Biochemist: The target is bacterial 2-C-methyl-D-erythritol 2,4-cyclodiphosphate synthase: MRIGQGFDVHELVSGRPCIIGGIALDYPKGLLGVTDADVLTHSIIDAILGALGAGDIGSVFPESEVQGSDSLELLQYVCGQMKASGYRLGNIDCTILAEAPKMSPYIPRMKQIISETCDILENQVSIKATTMEKMGFIGRSEGIGAMSVVLLEENLEERG

The starting design is an 85-residue minibinder: MSESEKMLRFARIQLNFVRKQMRKIRSQKGLSKAKRKKLKRNLEEYVRKFKKKVKRRAKEFNFDPKILREIERLIKEMERVVKSN

The predicted pose of the binder on its target:
């Protein structure tokens, strides 16, 4: 078995949609980035790459190569690379760090989208959210962060 | 950027992954013969799935023929890398 973790933070800015976990949230600001800046999906990608010993999202998907891309599509590629490497996801455990908007109404749909994208069961994905109690740059609503941990299990048909 | 140009960039990323993965399969000590064979089959299937995705997207988005030819060249190189001894 192998573990990996990912951490990502994006600035909140006007004029961009707020995409988190594959969902456009009802919020007047969105996350700044080269892609759709989906901070949760990026943290999951980094967690999987970390568990594979394959670097991080920036080394696998250089900014010059993925401008305007859908972060769920990048996650699909990474899940494919994981499977090709002889691993499967055991579980994914996530925390979203945001003062606003409230995440709880969106979490069930985020779980559905992430599990479908990774071809795993919804009960293999846990998404939680917390504020920073109005402390620091996340507490001042300057950005949103996400952290994810994954467990990978070997998936080589070794029963022979 | 057009859909064909995006796919070309992803094809380059996939070739890099395929090359790295084949080097690991050939050189990693402690892999049994059965595990090496399974990993090679997994990588063959990965390339096959990417090839199918390209065919589907090329039809759906009517890829530029020059760009499509380059993507197909990269896929043939991926296939060559996986089949090499």
């Amino acid at each position: 078995m192998r573990i990996g973790q990912g951490f990502d933070v994006h600035e909140l800015v006007s004029g961009r949609p707020c995409i988190i976990g594959g969902i456009a949230l009802d919020y007047p600001k969105g996350l700044l980035g080269v892609t759709d800046a989906d901070v949760l999906t990026h943290s999951i990608i980094d967690a999987i790459l970390g568990a594979l010993g394959a670097g991080d999202i920036g080394s696998v998907f250089p900014e010059s190569e993925v401008q305007g891309s859908d972060s769920l599509e990048l996650l699909q590629y990474v899940c494919g690379q994981m499977k090709a490497s002889g691993y499967r996801l055991g579980n994914i455990d996530c925390t979203i760090l945001a003062e606003a908007p409230k995440m709880s109404p969106y979490i069930p749909r985020m779980k559905q989208i992430i599990s479908e994208t990774c071809d795993i069961l919804e009960n293999q994905v846990s998404i939680k959210a917390t504020t920073m109690e109005k402390m620091g740059f996340i507490g001042r609503s300057e950005g949103i962060g996400a952290m994810s941990v994954v467990l990978l299990e070997e998936n080589l048909e070794e029963r022979g | 950027m057009s859909e064909s140009e995006k796919m070309l960039r992803f094809a380059r990323i996939q070739l890099n992954f395929v090359r790295k993965q084949m080097r690991k399969i050939r050189s990693q000590k402690g892999l049994s013969k059965a595990k090496r064979k399974k990993l090679k089959r997994n990588l063959e299937e990965y390339v096959r799935k990417f090839k199918k995705k390209v065919k589907r997207r090329a039809k759906e988005f009517n890829f530029d023929p020059k760009i499509l030819r380059e993507i197909e060249r990269l896929i043939k190189e991926m296939e060559r890398v996986v089949k090499s001894n």

Where do they meet?

Structural biologist: Two binder helices cover the target's Phe61, Tyr77 and Ala84, with the acidic Glu65 and Glu73 alongside and Leu156 on a nearby loop. All structures and binding effects here are model predictions, and experiments might disagree.

Biochemist: What happens with K24I and L39I?

Structural biologist: The modelled interaction gets much weaker. Position 24 has little contact either way. The binder's Leu39 rests on the target's Ser85 and Leu156, but isoleucine keeps only Leu156. The binder's Gln21 gains a hydrogen bond, while Asn42 loses one and Arg57 loses its salt bridge. Branching near the backbone may fit poorly at 39.

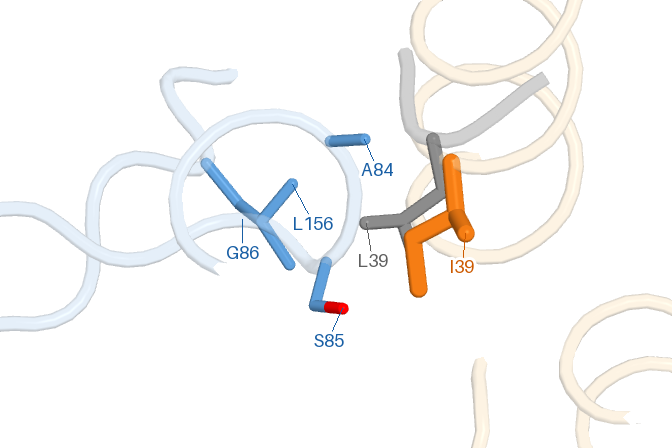
L39I near the target's Ser85 and Leu156, with the old side chain gray, the new orange and target residues blue. Only one of the repeated predictions is pictured each time, with dashes for its possible hydrogen bonds; the text goes by what most predictions agree on, which may be fewer bonds.

Biochemist: And K35I with Y46A?

Structural biologist: Much weaker in the model, with no reliable placement of the binder. Its Lys35 normally pairs with the target's Glu154, and its Tyr46 covers Gly80, Gln81 and Ala84. Losing the charge, the bulk or both could be responsible.

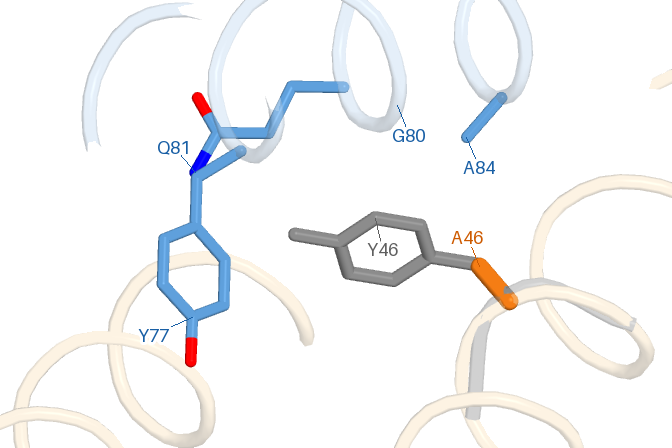
Y46A, overlaid on the earlier pose, near the target's Gly80, Gln81 and Ala84.

Biochemist: How about N16R and Y46L?

Structural biologist: The modelled interaction gets stronger, and this mutant becomes the working design. On the binder's first helix, Asn16 has no lasting contact, whereas the long, positive arginine forms a salt bridge with the target's Glu65. The binder's Ile13 now meets Glu65 too. Leu46 gives up the target's Gln81 but keeps Gly80 and Ala84.

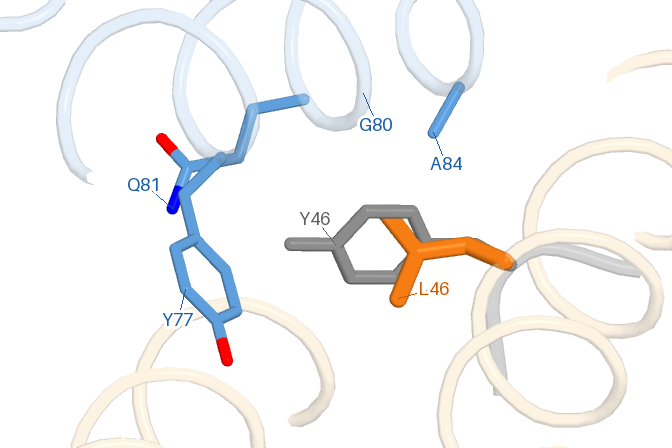
Y46L beside the target's Gly80, Gln81 and Ala84.

Biochemist: What do F50L and K53N do to that design?

Structural biologist: They weaken the modelled interaction sharply. On the second helix, Phe50 lies against the target's Tyr77, which leucine only grazes. Short, neutral asparagine loses Lys53's salt bridge to the target's Glu73. Either loss could matter.

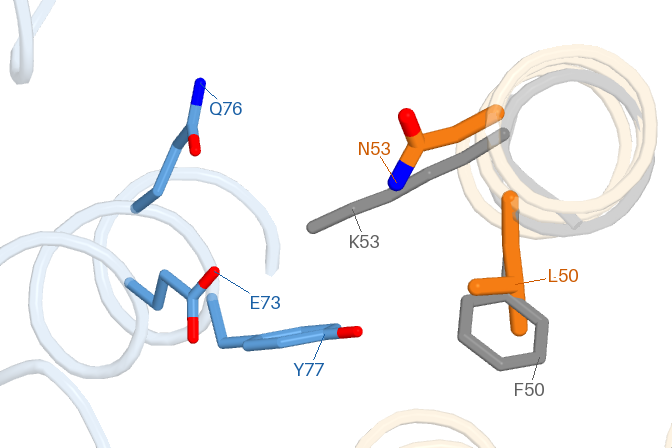
F50L and K53N near the target's Glu73 and Tyr77.

Biochemist: M7L with R16Q?

Structural biologist: The modelled interaction weakens. Both side chains at 7 just brush the target's Tyr77. Gln16 loses the bridge to the target's Glu65, and Ile13 loses that contact too. At the target's Glu73, the binder's Lys6 replaces Lys53 as a partner, while its Glu3 brings a like charge close.

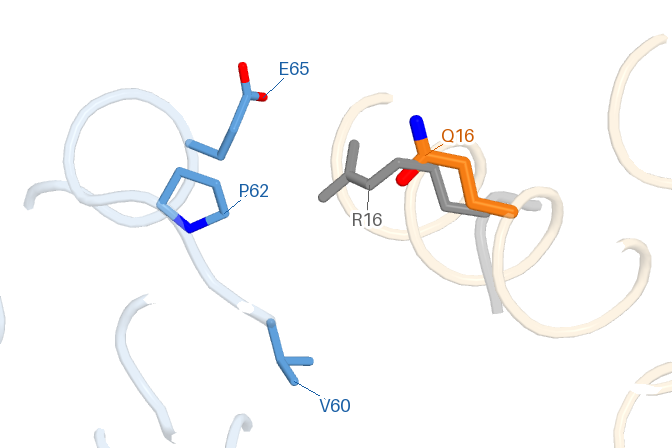
R16Q near the target's Pro62 and Glu65.

Biochemist: And if R16Q comes with K6Y?

Structural biologist: Again the modelled interaction is weaker. Tyr6 packs and hydrogen-bonds with the target's Ser69, which lysine hardly reaches. Yet binder positions 16 and 13 both let go of the target's Glu65, and the new contact apparently cannot compensate.

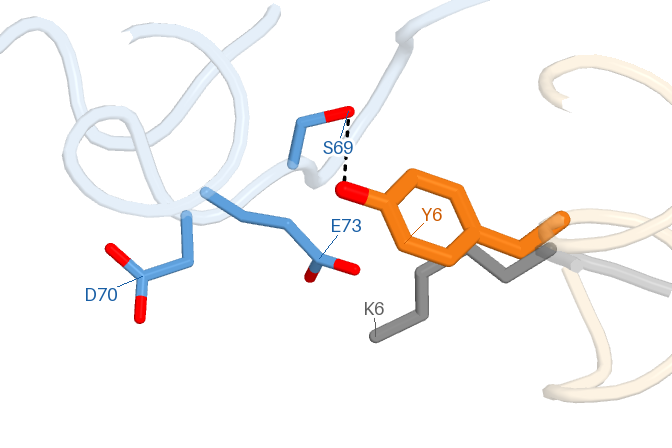
K6Y beside the target's Ser69 and Glu73.

Biochemist: What about Q14N and R16N?

Structural biologist: That mutant is modelled to interact more weakly. Shortening Gln14 leaves it skimming the target's Tyr77, and the same contacts with the target's Glu65 disappear. This recurring loss suggests Arg16 matters, though it never changes alone.

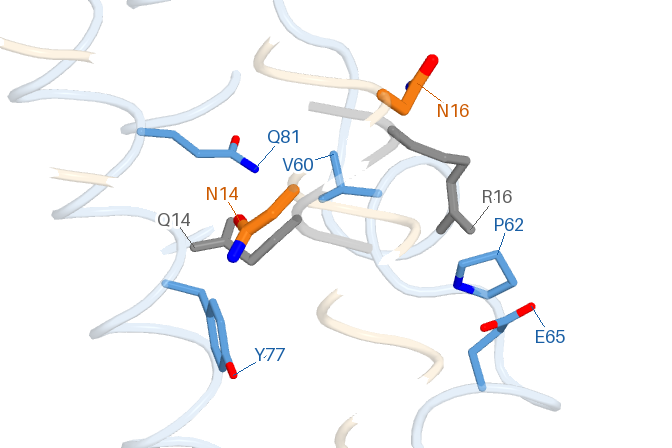
Q14N and R16N near the target's Glu65 and Tyr77.

Biochemist: Q28D with L46Y?

Structural biologist: The modelled interaction is essentially unchanged, so the working design stays. Loop position 28 makes no stable contact either way, and Tyr46 regains the target's Gln81. Leucine and tyrosine seem comparable here, pointing to Arg16 as the likelier source of the earlier gain.

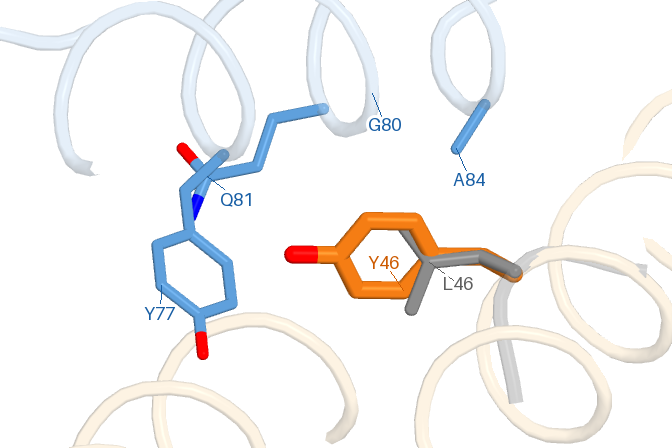
L46Y against the target's Gly80, Gln81 and Ala84.

Biochemist: What comes of R9E and F17T?

Structural biologist: A far weaker modelled interaction, without a dependable pose. The binder's Arg9 hydrogen-bonds to the backbone of the target's Ser64 and leans on Glu65, which glutamate might repel. Small, polar threonine probably cannot match Phe17's coverage of the target's Gln81 and Ala84.

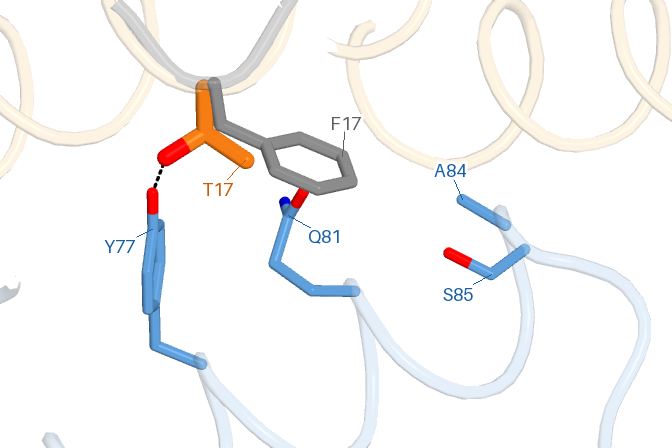
F17T near the target's Gln81 and Ala84.

Biochemist: And R16H with L46W?

Structural biologist: The modelled interaction drops steeply, and the binder's position becomes uncertain. Histidine is shorter than Arg16 and mostly neutral, so it is a doubtful partner for the target's Glu65. Tryptophan may be too broad where Leu46 meets the target's Gly80 and Ala84.

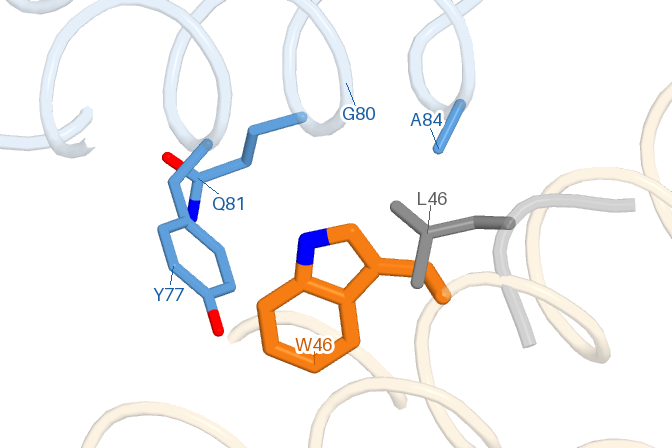
L46W near the target's Gly80 and Ala84.

Biochemist: How do F10W and F17I fare?

Structural biologist: They make the modelled interaction much weaker, with no trustworthy pose. The binder's Phe10 sits among the target's Phe61, Leu74 and Tyr77, where tryptophan might crowd. Isoleucine lacks the flat ring that Phe17 lays on the target's Gln81 and Ala84. Their effects cannot be separated.

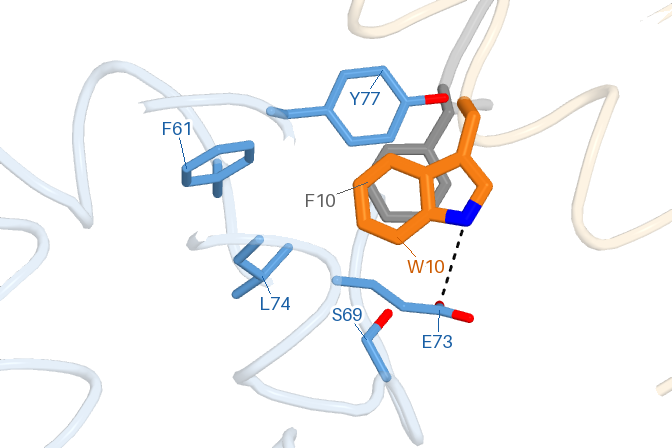
F10W among the target's Phe61, Leu74 and Tyr77.

Biochemist: R9N with Q21L?

Structural biologist: The modelled interaction strengthens, making this the working design. Asn9 hydrogen-bonds to the backbone of the target's Glu65 instead of Ser64, and still packs against Glu65. Leu21 settles on the target's Ala84, which glutamine only brushes, plausibly extending the nonpolar contact. The binder's Phe10 loses the target's Phe61. Either change, or both, could supply the gain.

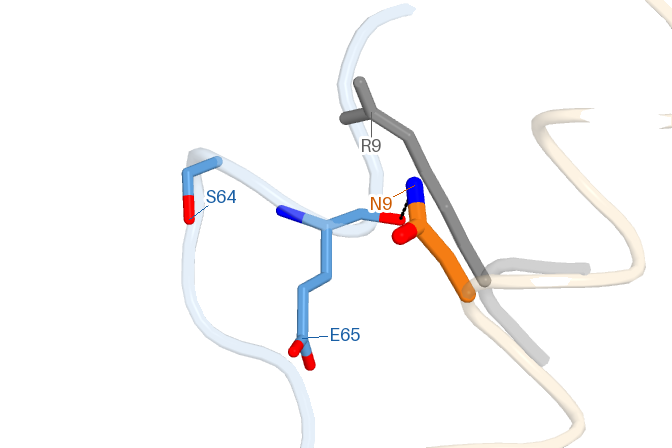
R9N beside the target's Ser64 and Glu65.

Biochemist: What about M1H and R57H?

Structural biologist: The modelled interaction holds about level, and neither is kept. The binder's Met1 scarcely contacts the target, and His1 finds no partner. His57 loses arginine's bridge to the target's Glu73, but the binder's Lys6 forms one, perhaps compensating.

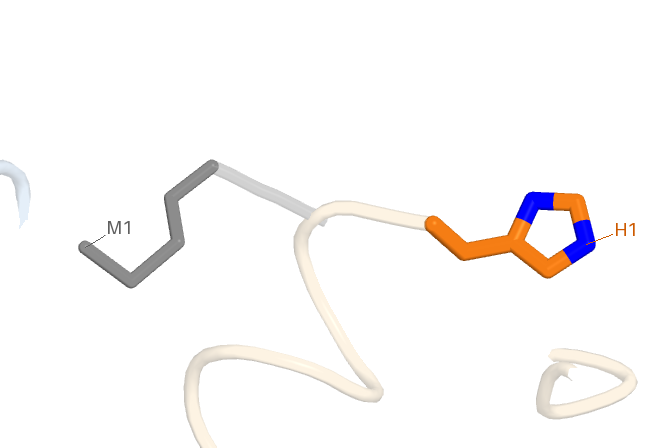
M1H, with the old binder overlaid on the new pose and no target residue close enough to draw.

Biochemist: I13V and N42D?

Structural biologist: The modelled interaction gets far weaker, leaving no convincing pose. Valine trims Ile13, which nestles against the target's Phe61 and Glu65. The binder's Asn42 hydrogen-bonds to the backbone of the target's Lys83, probably as a donor, a role aspartate cannot fill.

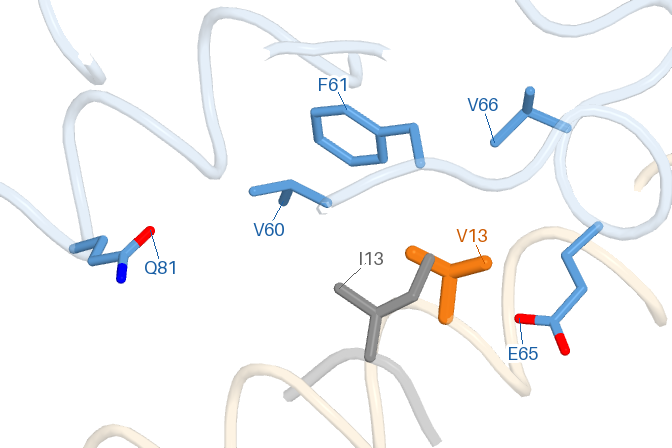
I13V near the target's Phe61 and Glu65.

Biochemist: And F10I with K38R?

Structural biologist: Little changes in the strength of the modelled interaction, so the working design stands. Ile10 keeps the target's Tyr77 but loses Glu73 and Leu74. Arg38 trades packing on the target's Leu156 for a backbone hydrogen bond at Glu157. New hydrogen bonds from the binder's Lys6, Gln14 and Lys53 may offset the lost packing.

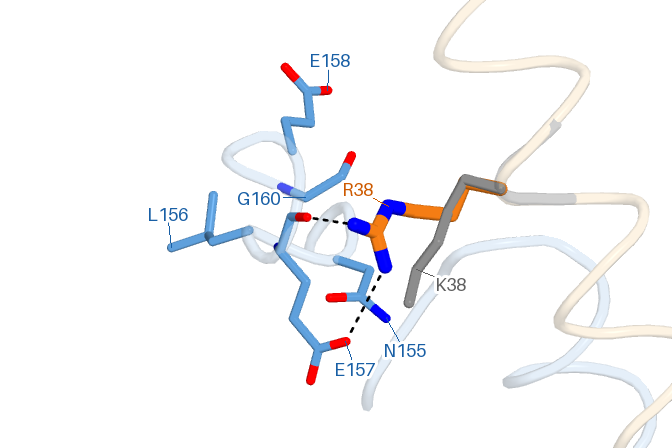
K38R near the target's Leu156 and Glu157.

Biochemist: What do I13Y and R16I give?

Structural biologist: A much weaker modelled interaction. Tyr13 keeps the target's Phe61, adds Pro62 and hydrogen-bonds to Glu65, while Ile16 loses the salt bridge. That loss fits earlier mutants, but with contacts also gained elsewhere, the size of the drop is unexplained.

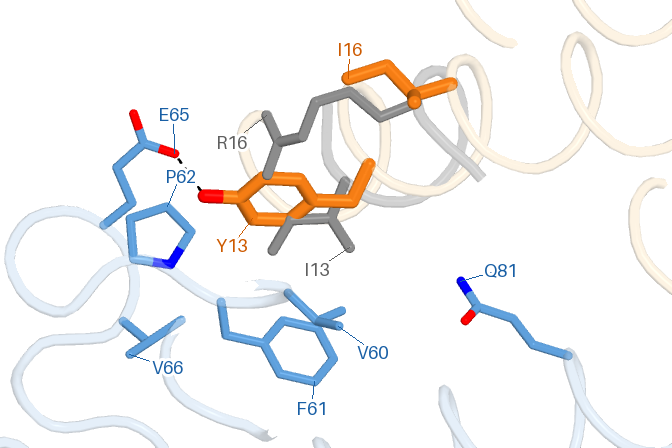
I13Y and R16I near the target's Phe61, Pro62 and Glu65.

Biochemist: Which design comes out best?

Structural biologist: The one carrying R9N, N16R, Q21L and Y46L, with a confidently modelled interaction stronger than the starting one: MSESEKMLNFARIQLRFVRKLMRKIRSQKGLSKAKRKKLKRNLEELVRKFKKKVKRRAKEFNFDPKILREIERLIKEMERVVKSN

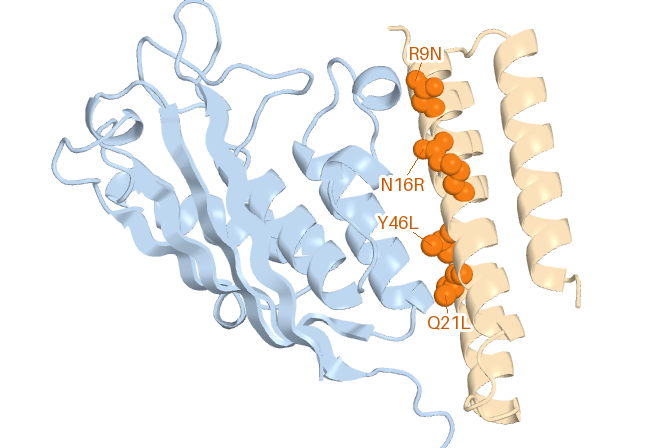
The final complex, with the target pale blue, the binder pale orange and changed side chains as orange spheres.

Biochemist: So what does this target want?

Structural biologist: The predictions favor arginine at binder position 16 for the target's Glu65, with Asn9 and Ile13 nearby, and positive side chains such as Lys53 facing the target's Glu73. Around the target's Tyr77, they favor Phe50, Gln14, and phenylalanine or possibly isoleucine at 10. Around the target's Ala84, they favor Phe17, Leu21, Leu39, the hydrogen-bonding Asn42, and leucine or tyrosine at 46.

Because changes come in pairs, the cautions are tentative. The predictions argue against replacing Arg16, placing acids at 9 or 42, shrinking 13, 17 or 50, putting alanine at 46, and putting tryptophan at 10 or 46.